# Substitutions in a minibinder against a Streptomyces DsbD domain protein

The starting design was a 66-residue minibinder that the modelling could not place reliably on its target, a Streptomyces protein containing a thiol:disulfide interchange protein DsbD N-terminal domain.

Target sequence: MNVSTQARRSRTVRVAAALLTLAALSACGGPPAADPAGAAAPTTRFSENGVTVTLSVSEWKASEGTLTAVFTPEKKGFHLYSTELPATGIEGVGRPTAVAVSGALKAKGALKAAADVRSISVPGVDAQVPVYPDGPVTTTLPVRADGNGEATVLVGYASCSTRDGCTIPVSDRPVRLRVSGDGPTFEAP

Starting design: QEIVGFAAFFKKTKELEPFPADLENVPMFAGKNMLLFYIDENGELHELTMEEFLEKAEEYKEKLKQ

Computed backbone of the complex, before any changes:
């Protein structure tokens, strides 16, 4: 059988190989559990303005847990700003990497990042600017339930490259979740 | 006036840099060394504060989706 006939099928074989990979992962993962009984941590993901954000809640016990946010700049060489950065940046430069909760969740401690802060100089800015090393930043926020019902995670960030410029900041981006006796679950958009 | 784009002027180098049309990356380094502008349909520049830029950029991106 000639390549021309296979060209009509258009190397669908190669697409089928990609499909097989996707199908295998989906099939091995089983159906999305509507309510995993405390086995899997609830998670959600979004991308906006050059950063992919993955939220999850883990170690839920006695109405308390840990809200984790992983901020992943989509382009190489981009850095995120310290959680300690002022809300309006330093002379307008940057926005803090931020995670806050409201509604049926309360913070029970400070937001922490699993990265060392470094200082950079920015032309035209008199103070040094605290940033994380290029690439992904993981933050954790200890949380507790404040009754059952709706809660909102508010996410903020901006990213910059010294070579390629900056992304437009995201401020107070809401992510909805619901708290029940079994813990929080993220609501579909 | 209709916004057709944005630009930054860098006072130190005296360079005007138009933004990408999709606003994927923008200059944000320069604090007081930088002025921000929108560009109207006649090609004229209108200065913006950072906060005004963020508002108009969001509106502009929504219009691009239409």
């Amino acid at each position: 059988m000639n390549v021309s006939t296979q060209a009509r099928r258009s190397r669908t074989v190669r697409v089928a190989a990609a499909l097989l990979t996707l199908a295998a992962l989906s099939a091995c993962g089983g159906p999305p559990a509507a309510d995993p009984a405390g086995a899997a941590a609830p998670t959600t993901r979004f991308s906006e303005n050059g950063v992919t954000v993955t939220l999850s809640v883990s170690e839920w016990k006695a109405s308390e847990g840990t809200l984790t946010a992983v901020f992943t700049p989509e382009k190489k060489g981009f850095h995120l700003y310290s959680t300690e950065l002022p809300a309006t940046g330093i002379e307008g430069v940057g926005r803090p990497t931020a995670v806050a909760v409201s509604g049926a969740l309360k913070a029970k401690g400070a937001l922490k990042a699993a990265a060392d802060v470094r200082s950079i100089s920015v032309p035209g800015v008199d103070a040094q600017v605290p940033v994380y090393p290029d690439g992904p930043v993981t933050t954790t926020l200890p949380v507790r339930a404040d009754g059952n019902g709706e809660a909102t995670v508010l996410v903020g960030y901006a990213s910059c490259s010294t070579r390629d410029g900056c992304t437009i900041p995201v401020s107070d981006r809401p992510v909805r979740l619901r708290v029940s006796g079994d813990g929080p679950t993220f609501e579909a958009p | 006036q209709e916004i057709v784009g944005f630009a930054a002027f860098f006072k130190k180098t005296k360079e005007l840099e138009p933004f990408p049309a999709d606003l994927e990356n923008v200059p944000m380094f320069a604090g007081k060394n930088m002025l921000l502008f929108y560009i109207d349909e006649n090609g004229e520049l209108h200065e913006l504060t950072m906060e005004e830029f963020l508002e108009k950029a969001e509106e502009y991106k929504e219009k691009l989706k239409q």

All structures and binding outcomes here were predicted from modelled interfaces, and none was measured. Each variant was made from, and compared with, the best design so far, called the parent sequence.

## Glutamate 58 to glutamine

With the starting pose uncertain, Glu58 in the binder's helix had no identifiable partner. Glutamine here gave a tighter predicted binder, which became the parent sequence. Gln58 hydrogen-bonded to the target's Glu48 and Asn49. The neutral amide probably avoided repulsion from Glu48 while supplying a hydrogen-bond donor.

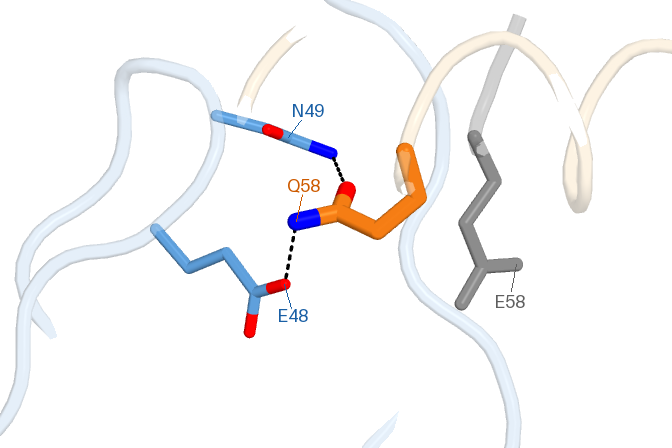
Glutamate 58 to glutamine, with the old side chain in gray, the new one in orange and target residues Glu48 and Asn49 in blue. Throughout, dashed lines are the polar contacts of just the one model drawn; the text goes by what most predictions agree on, which may be fewer bonds.

## Leucine 54 to isoleucine

The binder's helical Leu54 rested against target Pro169. The variant bearing isoleucine was predicted to engage the target far less tightly and was dropped. It had no dependable pose. Branching next to the backbone may have suited both the helix and the reach toward Pro169 poorly.

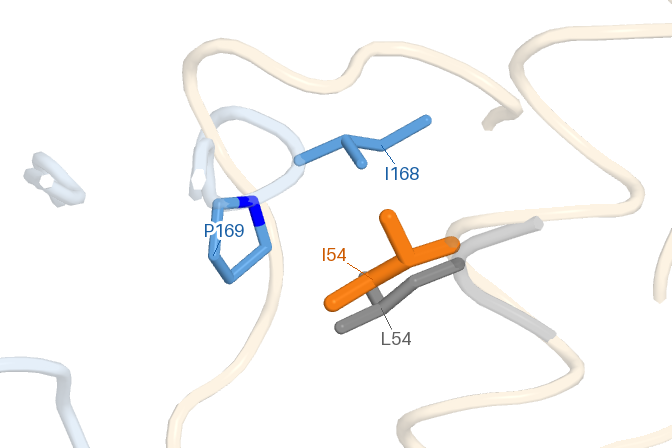
Leucine 54 to isoleucine, overlaid on the parent's pose, with target Ile168 and Pro169.

## Phenylalanine 29 to tyrosine

Phe29, in a binder loop, also lay against target Pro169. The tyrosine variant bound far worse in the prediction and was set aside. Its placement became uncertain, perhaps because the site had little room for an enlarged ring.

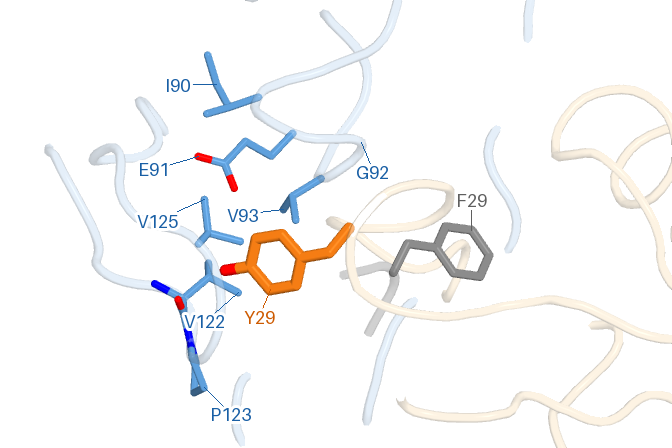
Phenylalanine 29 to tyrosine, overlaid on the parent's pose, with target residues including Glu91, Val93 and Val122.

## Leucine 54 to phenylalanine

This substitution put an aromatic ring where the binder's Leu54 met target Pro169. It reinforced the predicted interaction and was carried forward. Phe54 covered both Pro169 and Arg95 of the target, plausibly because a flat ring fits well against proline and arginine. Elsewhere, binder Lys32 gained a salt bridge to target Asp126, while binder Met50 and Ala57 settled against target Gly92 and Ile168, respectively.

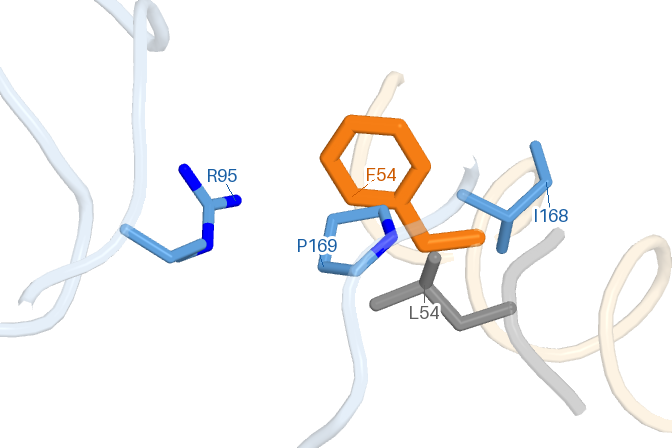
Leucine 54 to phenylalanine, with target Arg95, Ile168 and Pro169.

## Phenylalanine 53 to tryptophan

Phe53 in the binder's helix leaned on target Ile168. In the models, tryptophan appeared to compromise binding severely, and it was rejected. No reliable pose remained, suggesting that the larger ring did not fit.

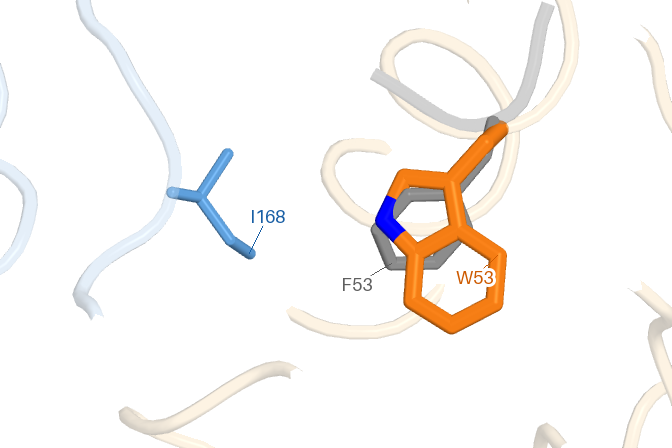
Phenylalanine 53 to tryptophan, with target Ile168.

## Glutamine 58 to aspartate

The binder's Gln58 formed hydrogen bonds with target Glu48 and Asn49. Aspartate produced a much looser predicted binder, so glutamine stayed. Like the starting design, this variant could not be placed with confidence, consistent with an acid being unwelcome beside Glu48.

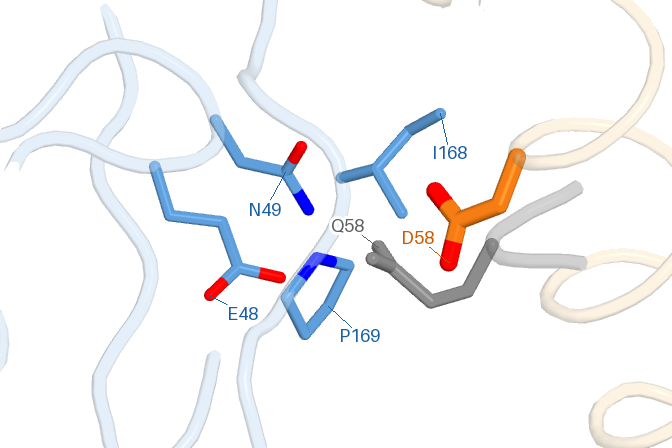
Glutamine 58 to aspartate, with target Glu48, Asn49, Ile168 and Pro169.

## Asparagine 25 to isoleucine

Asn25, in the binder's loop, only grazed target Lys75, Phe78, Asp164, Cys166 and Thr167. The variant bearing isoleucine was predicted to engage the target far more tightly and became the parent sequence. Ile25 nestled against target Phe78 and Gly165, apparently turning a marginal polar contact into a snug hydrophobic one.

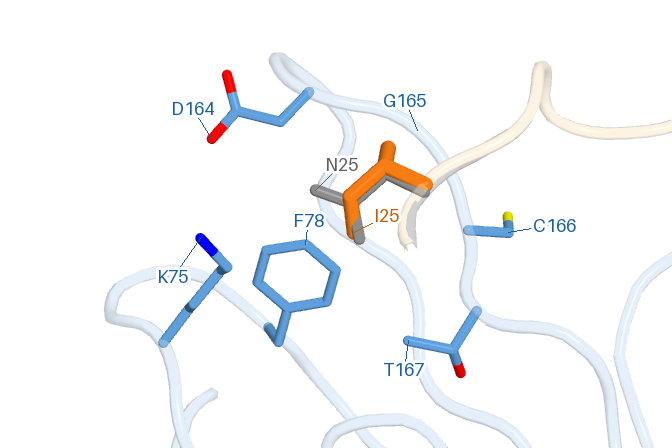
Asparagine 25 to isoleucine, with target Lys75, Phe78 and Asp164 through Thr167.

## Phenylalanine 53 to glycine

Glycine removed the binder ring that lay on target Ile168. This variant bound far worse in the prediction and was discarded. Its pose was unresolved, probably reflecting lost packing and a floppier helix. Together with the tryptophan result, this suggested a preference for a side chain of about phenylalanine's size.

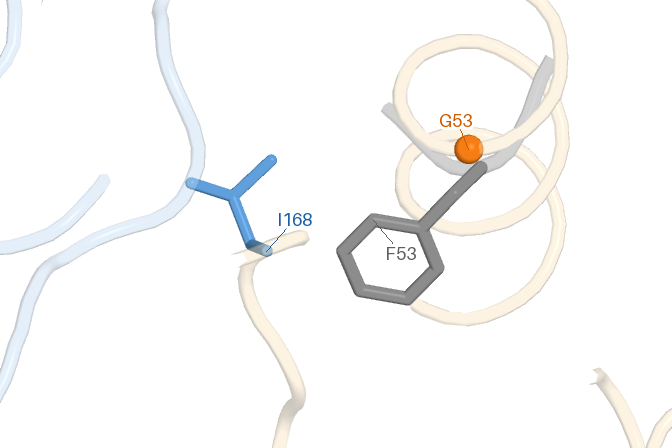
Phenylalanine 53 to glycine, overlaid on the parent's pose, with target Ile168.

## Alanine 57 to proline

Ala57 in the binder's helix sat against target Ile168. Proline greatly undermined the predicted interaction and was not kept. Pro57 still met Ile168, but the binder shifted. Its Ile25, Val26 and Phe54 gained contacts, while Glu51 and Phe54 lost target Arg95 and Gln58 lost its bond to target Glu48. Proline likely distorted the helix that aligned these residues.

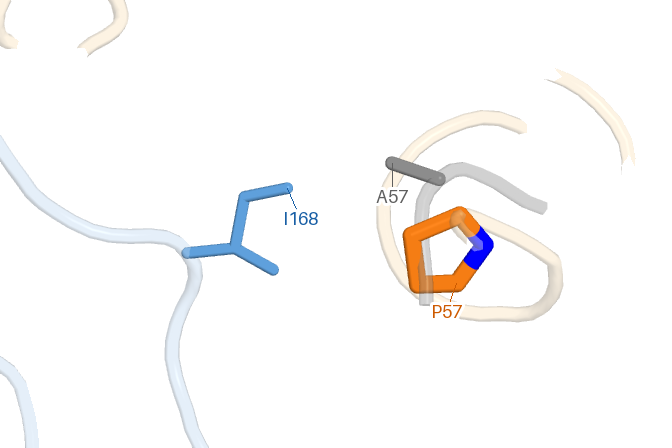
Alanine 57 to proline, with target Ile168.

## Alanine 57 to isoleucine

Isoleucine added bulk where the binder's Ala57 touched target Ile168. It appeared to compromise modelled binding severely, and alanine remained. Ile57 kept that contact, but binder Met50, Glu51 and Phe53 lost their hold on target Gly92, Arg95 and Ile168, respectively. The larger side chain may have propped the helix away from the surface.

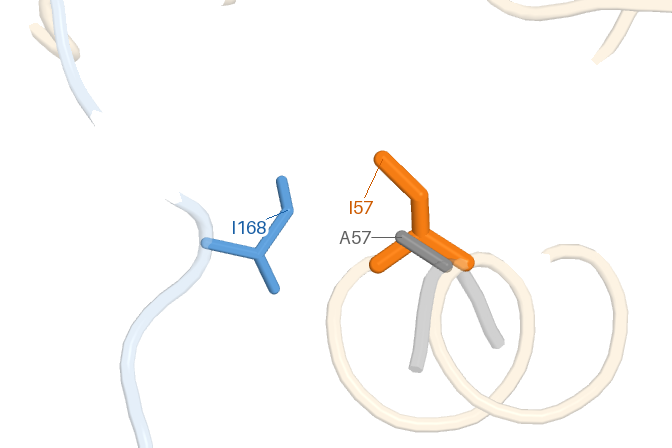
Alanine 57 to isoleucine, with target Ile168.

## Glutamate 51 to glutamine

The binder's helical Glu51 formed a salt bridge with target Arg95. With glutamine, the design was about as tight a predicted binder as the parent sequence, which was retained. Gln51 merely brushed Arg95, so the charge pair seemed to have contributed little.

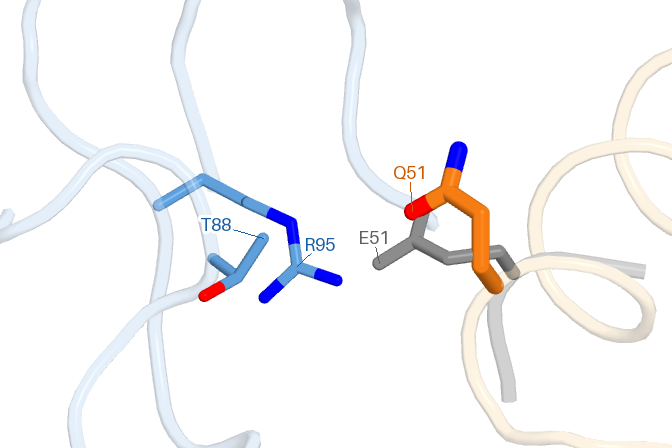
Glutamate 51 to glutamine, with target Thr88 and Arg95.

## Phenylalanine 29 to tryptophan

In the current parent sequence, the binder's Phe29 only skimmed target Glu91, Gly92 and Val93. The variant bearing tryptophan was predicted to engage the target less tightly and was dropped. Trp29 reached target Cys166, but binder Met28 lost contact with target Val93. As with tyrosine, extra bulk may have disturbed the loop's fit.

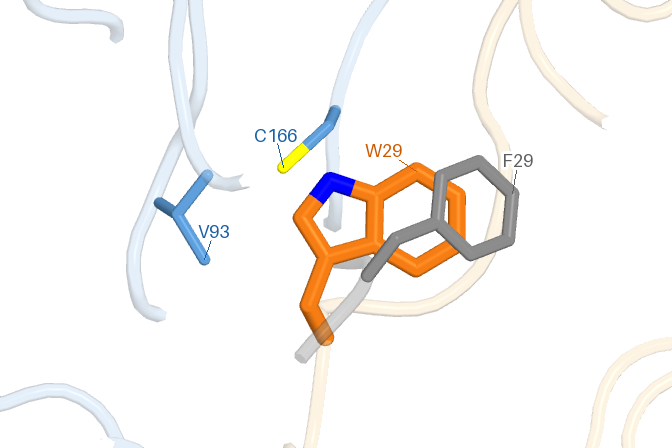
Phenylalanine 29 to tryptophan, with target Val93 and Cys166.

## Methionine 28 to proline

Met28 in the binder's loop lay against target Val93, Val122, Cys160 and Cys166. The proline variant bound better in the prediction and became the parent sequence. Pro28 rested on target Gly165, and binder Val26 and Phe29 closed onto target Cys166. A backbone hydrogen bond formed between binder Lys32 and target Gly124, while one between binder Gly31 and target Glu91 disappeared. Proline may have held the loop in a better-fitting shape.

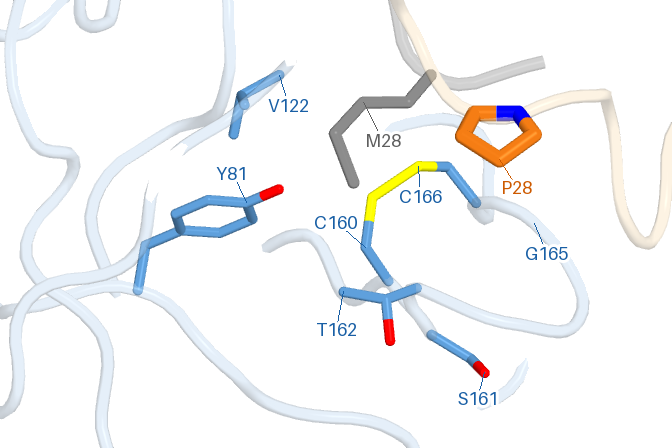
Methionine 28 to proline, with target residues including Val122, Cys160, Gly165 and Cys166.

## Isoleucine 25 to leucine

The binder's Ile25 now sat against target Lys75, Phe78 and Gly165. Leucine greatly undermined the predicted interaction and was rejected. Leu25 kept only Phe78, and binder Asn33 lost target Gly124. Since the two side chains are isomers, shape evidently mattered as well as hydrophobicity.

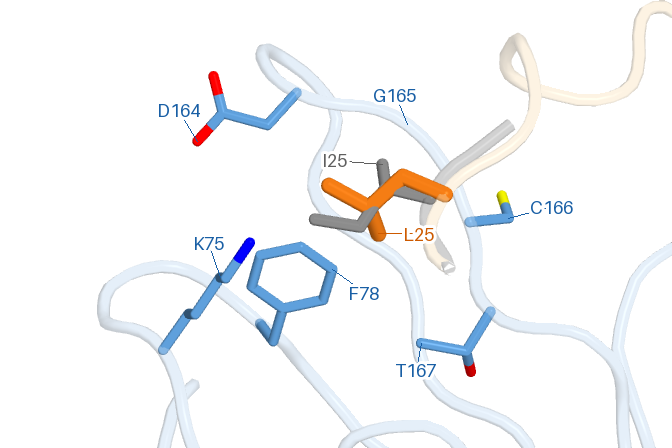
Isoleucine 25 to leucine, with target Lys75, Phe78 and Asp164 through Thr167.

## Lysine 61 to threonine

Lys61 in the binder's helix lay along target Asn49 and Ile168. In the models, threonine appeared to compromise binding severely, so lysine stayed. Thr61 made no lasting target contact, the pose moved, and binder Gln58 lost its hydrogen bonds to target Glu48 and Asn49. Lysine's long chain had probably braced this end of the helix.

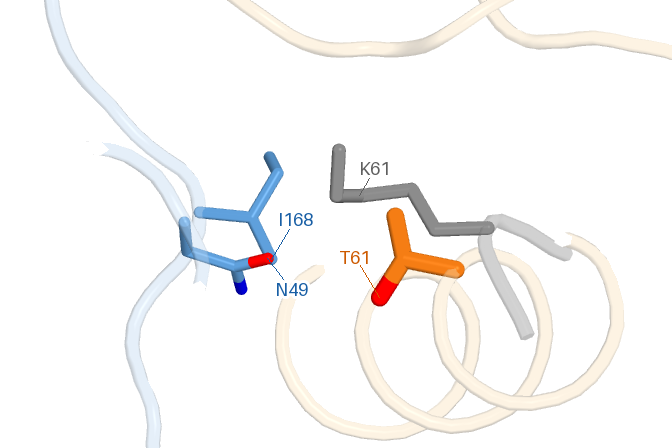
Lysine 61 to threonine, with target Asn49 and Ile168.

## Glutamate 51 to tryptophan

By this stage, the binder's Glu51 made only glancing contact with target Thr88 and Arg95. Tryptophan gave a much looser predicted binder and was not adopted. Trp51 did pack against both residues, so the contacts left the loss unexplained.

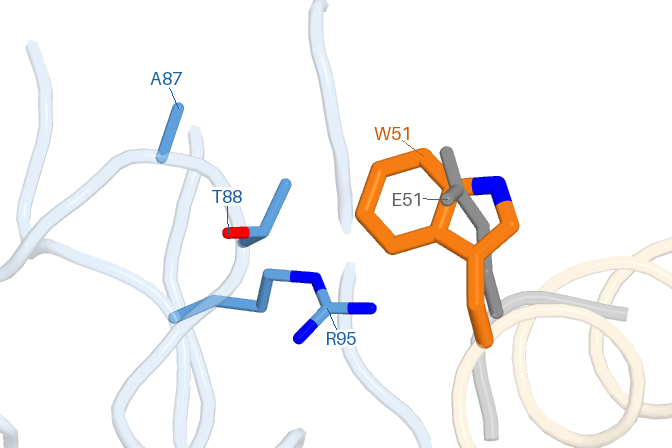
Glutamate 51 to tryptophan, with target Ala87, Thr88 and Arg95.

## The final design

The best design combined asparagine 25 to isoleucine, methionine 28 to proline, leucine 54 to phenylalanine and glutamate 58 to glutamine. It had a confidently modelled interface and was predicted to bind far better than the starting design.

Final sequence: QEIVGFAAFFKKTKELEPFPADLEIVPPFAGKNMLLFYIDENGELHELTMEEFFEKAQEYKEKLKQ

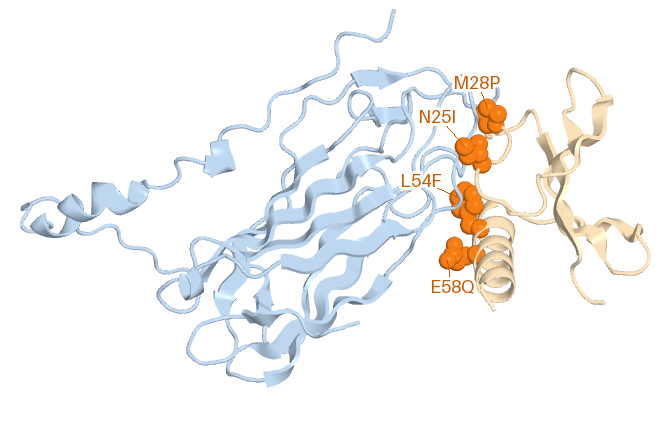
The final complex, with the target in pale blue, the binder in pale orange and side chains differing from the start as orange spheres.

## What the predictions favored

Along the binder's helix, the predictions favored close nonpolar packing around target Ile168 and Pro169. This meant phenylalanine at 53 and 54, the latter also covering target Arg95, a small alanine at 57 and a long lysine at 61. Beside target Glu48 and Asn49, position 58 favored neutral, hydrogen-bonding glutamine. Binder Lys65 paired with Glu48, while binder Glu62 remained an untested like-charge neighbor.

In the binder's loop, the models favored isoleucine at 25 against target Lys75, Phe78 and Gly165, proline at 28 on Gly165, and phenylalanine at 29 on Cys166. Binder Val26 and Lys32 supplied backbone hydrogen bonds to target Cys166 and Gly124, respectively, and Lys32 also formed salt bridges with target Glu91 and Asp126.

The predictions disfavored acids at binder position 58, larger rings at 29 and 53, glycine at 53, proline or isoleucine at 57 and threonine at 61. Position 51 tolerated losing its charge but not gaining tryptophan. Even swaps between leucine and isoleucine at 25 and 54 were predicted to be costly, suggesting that this surface selected for side-chain shape.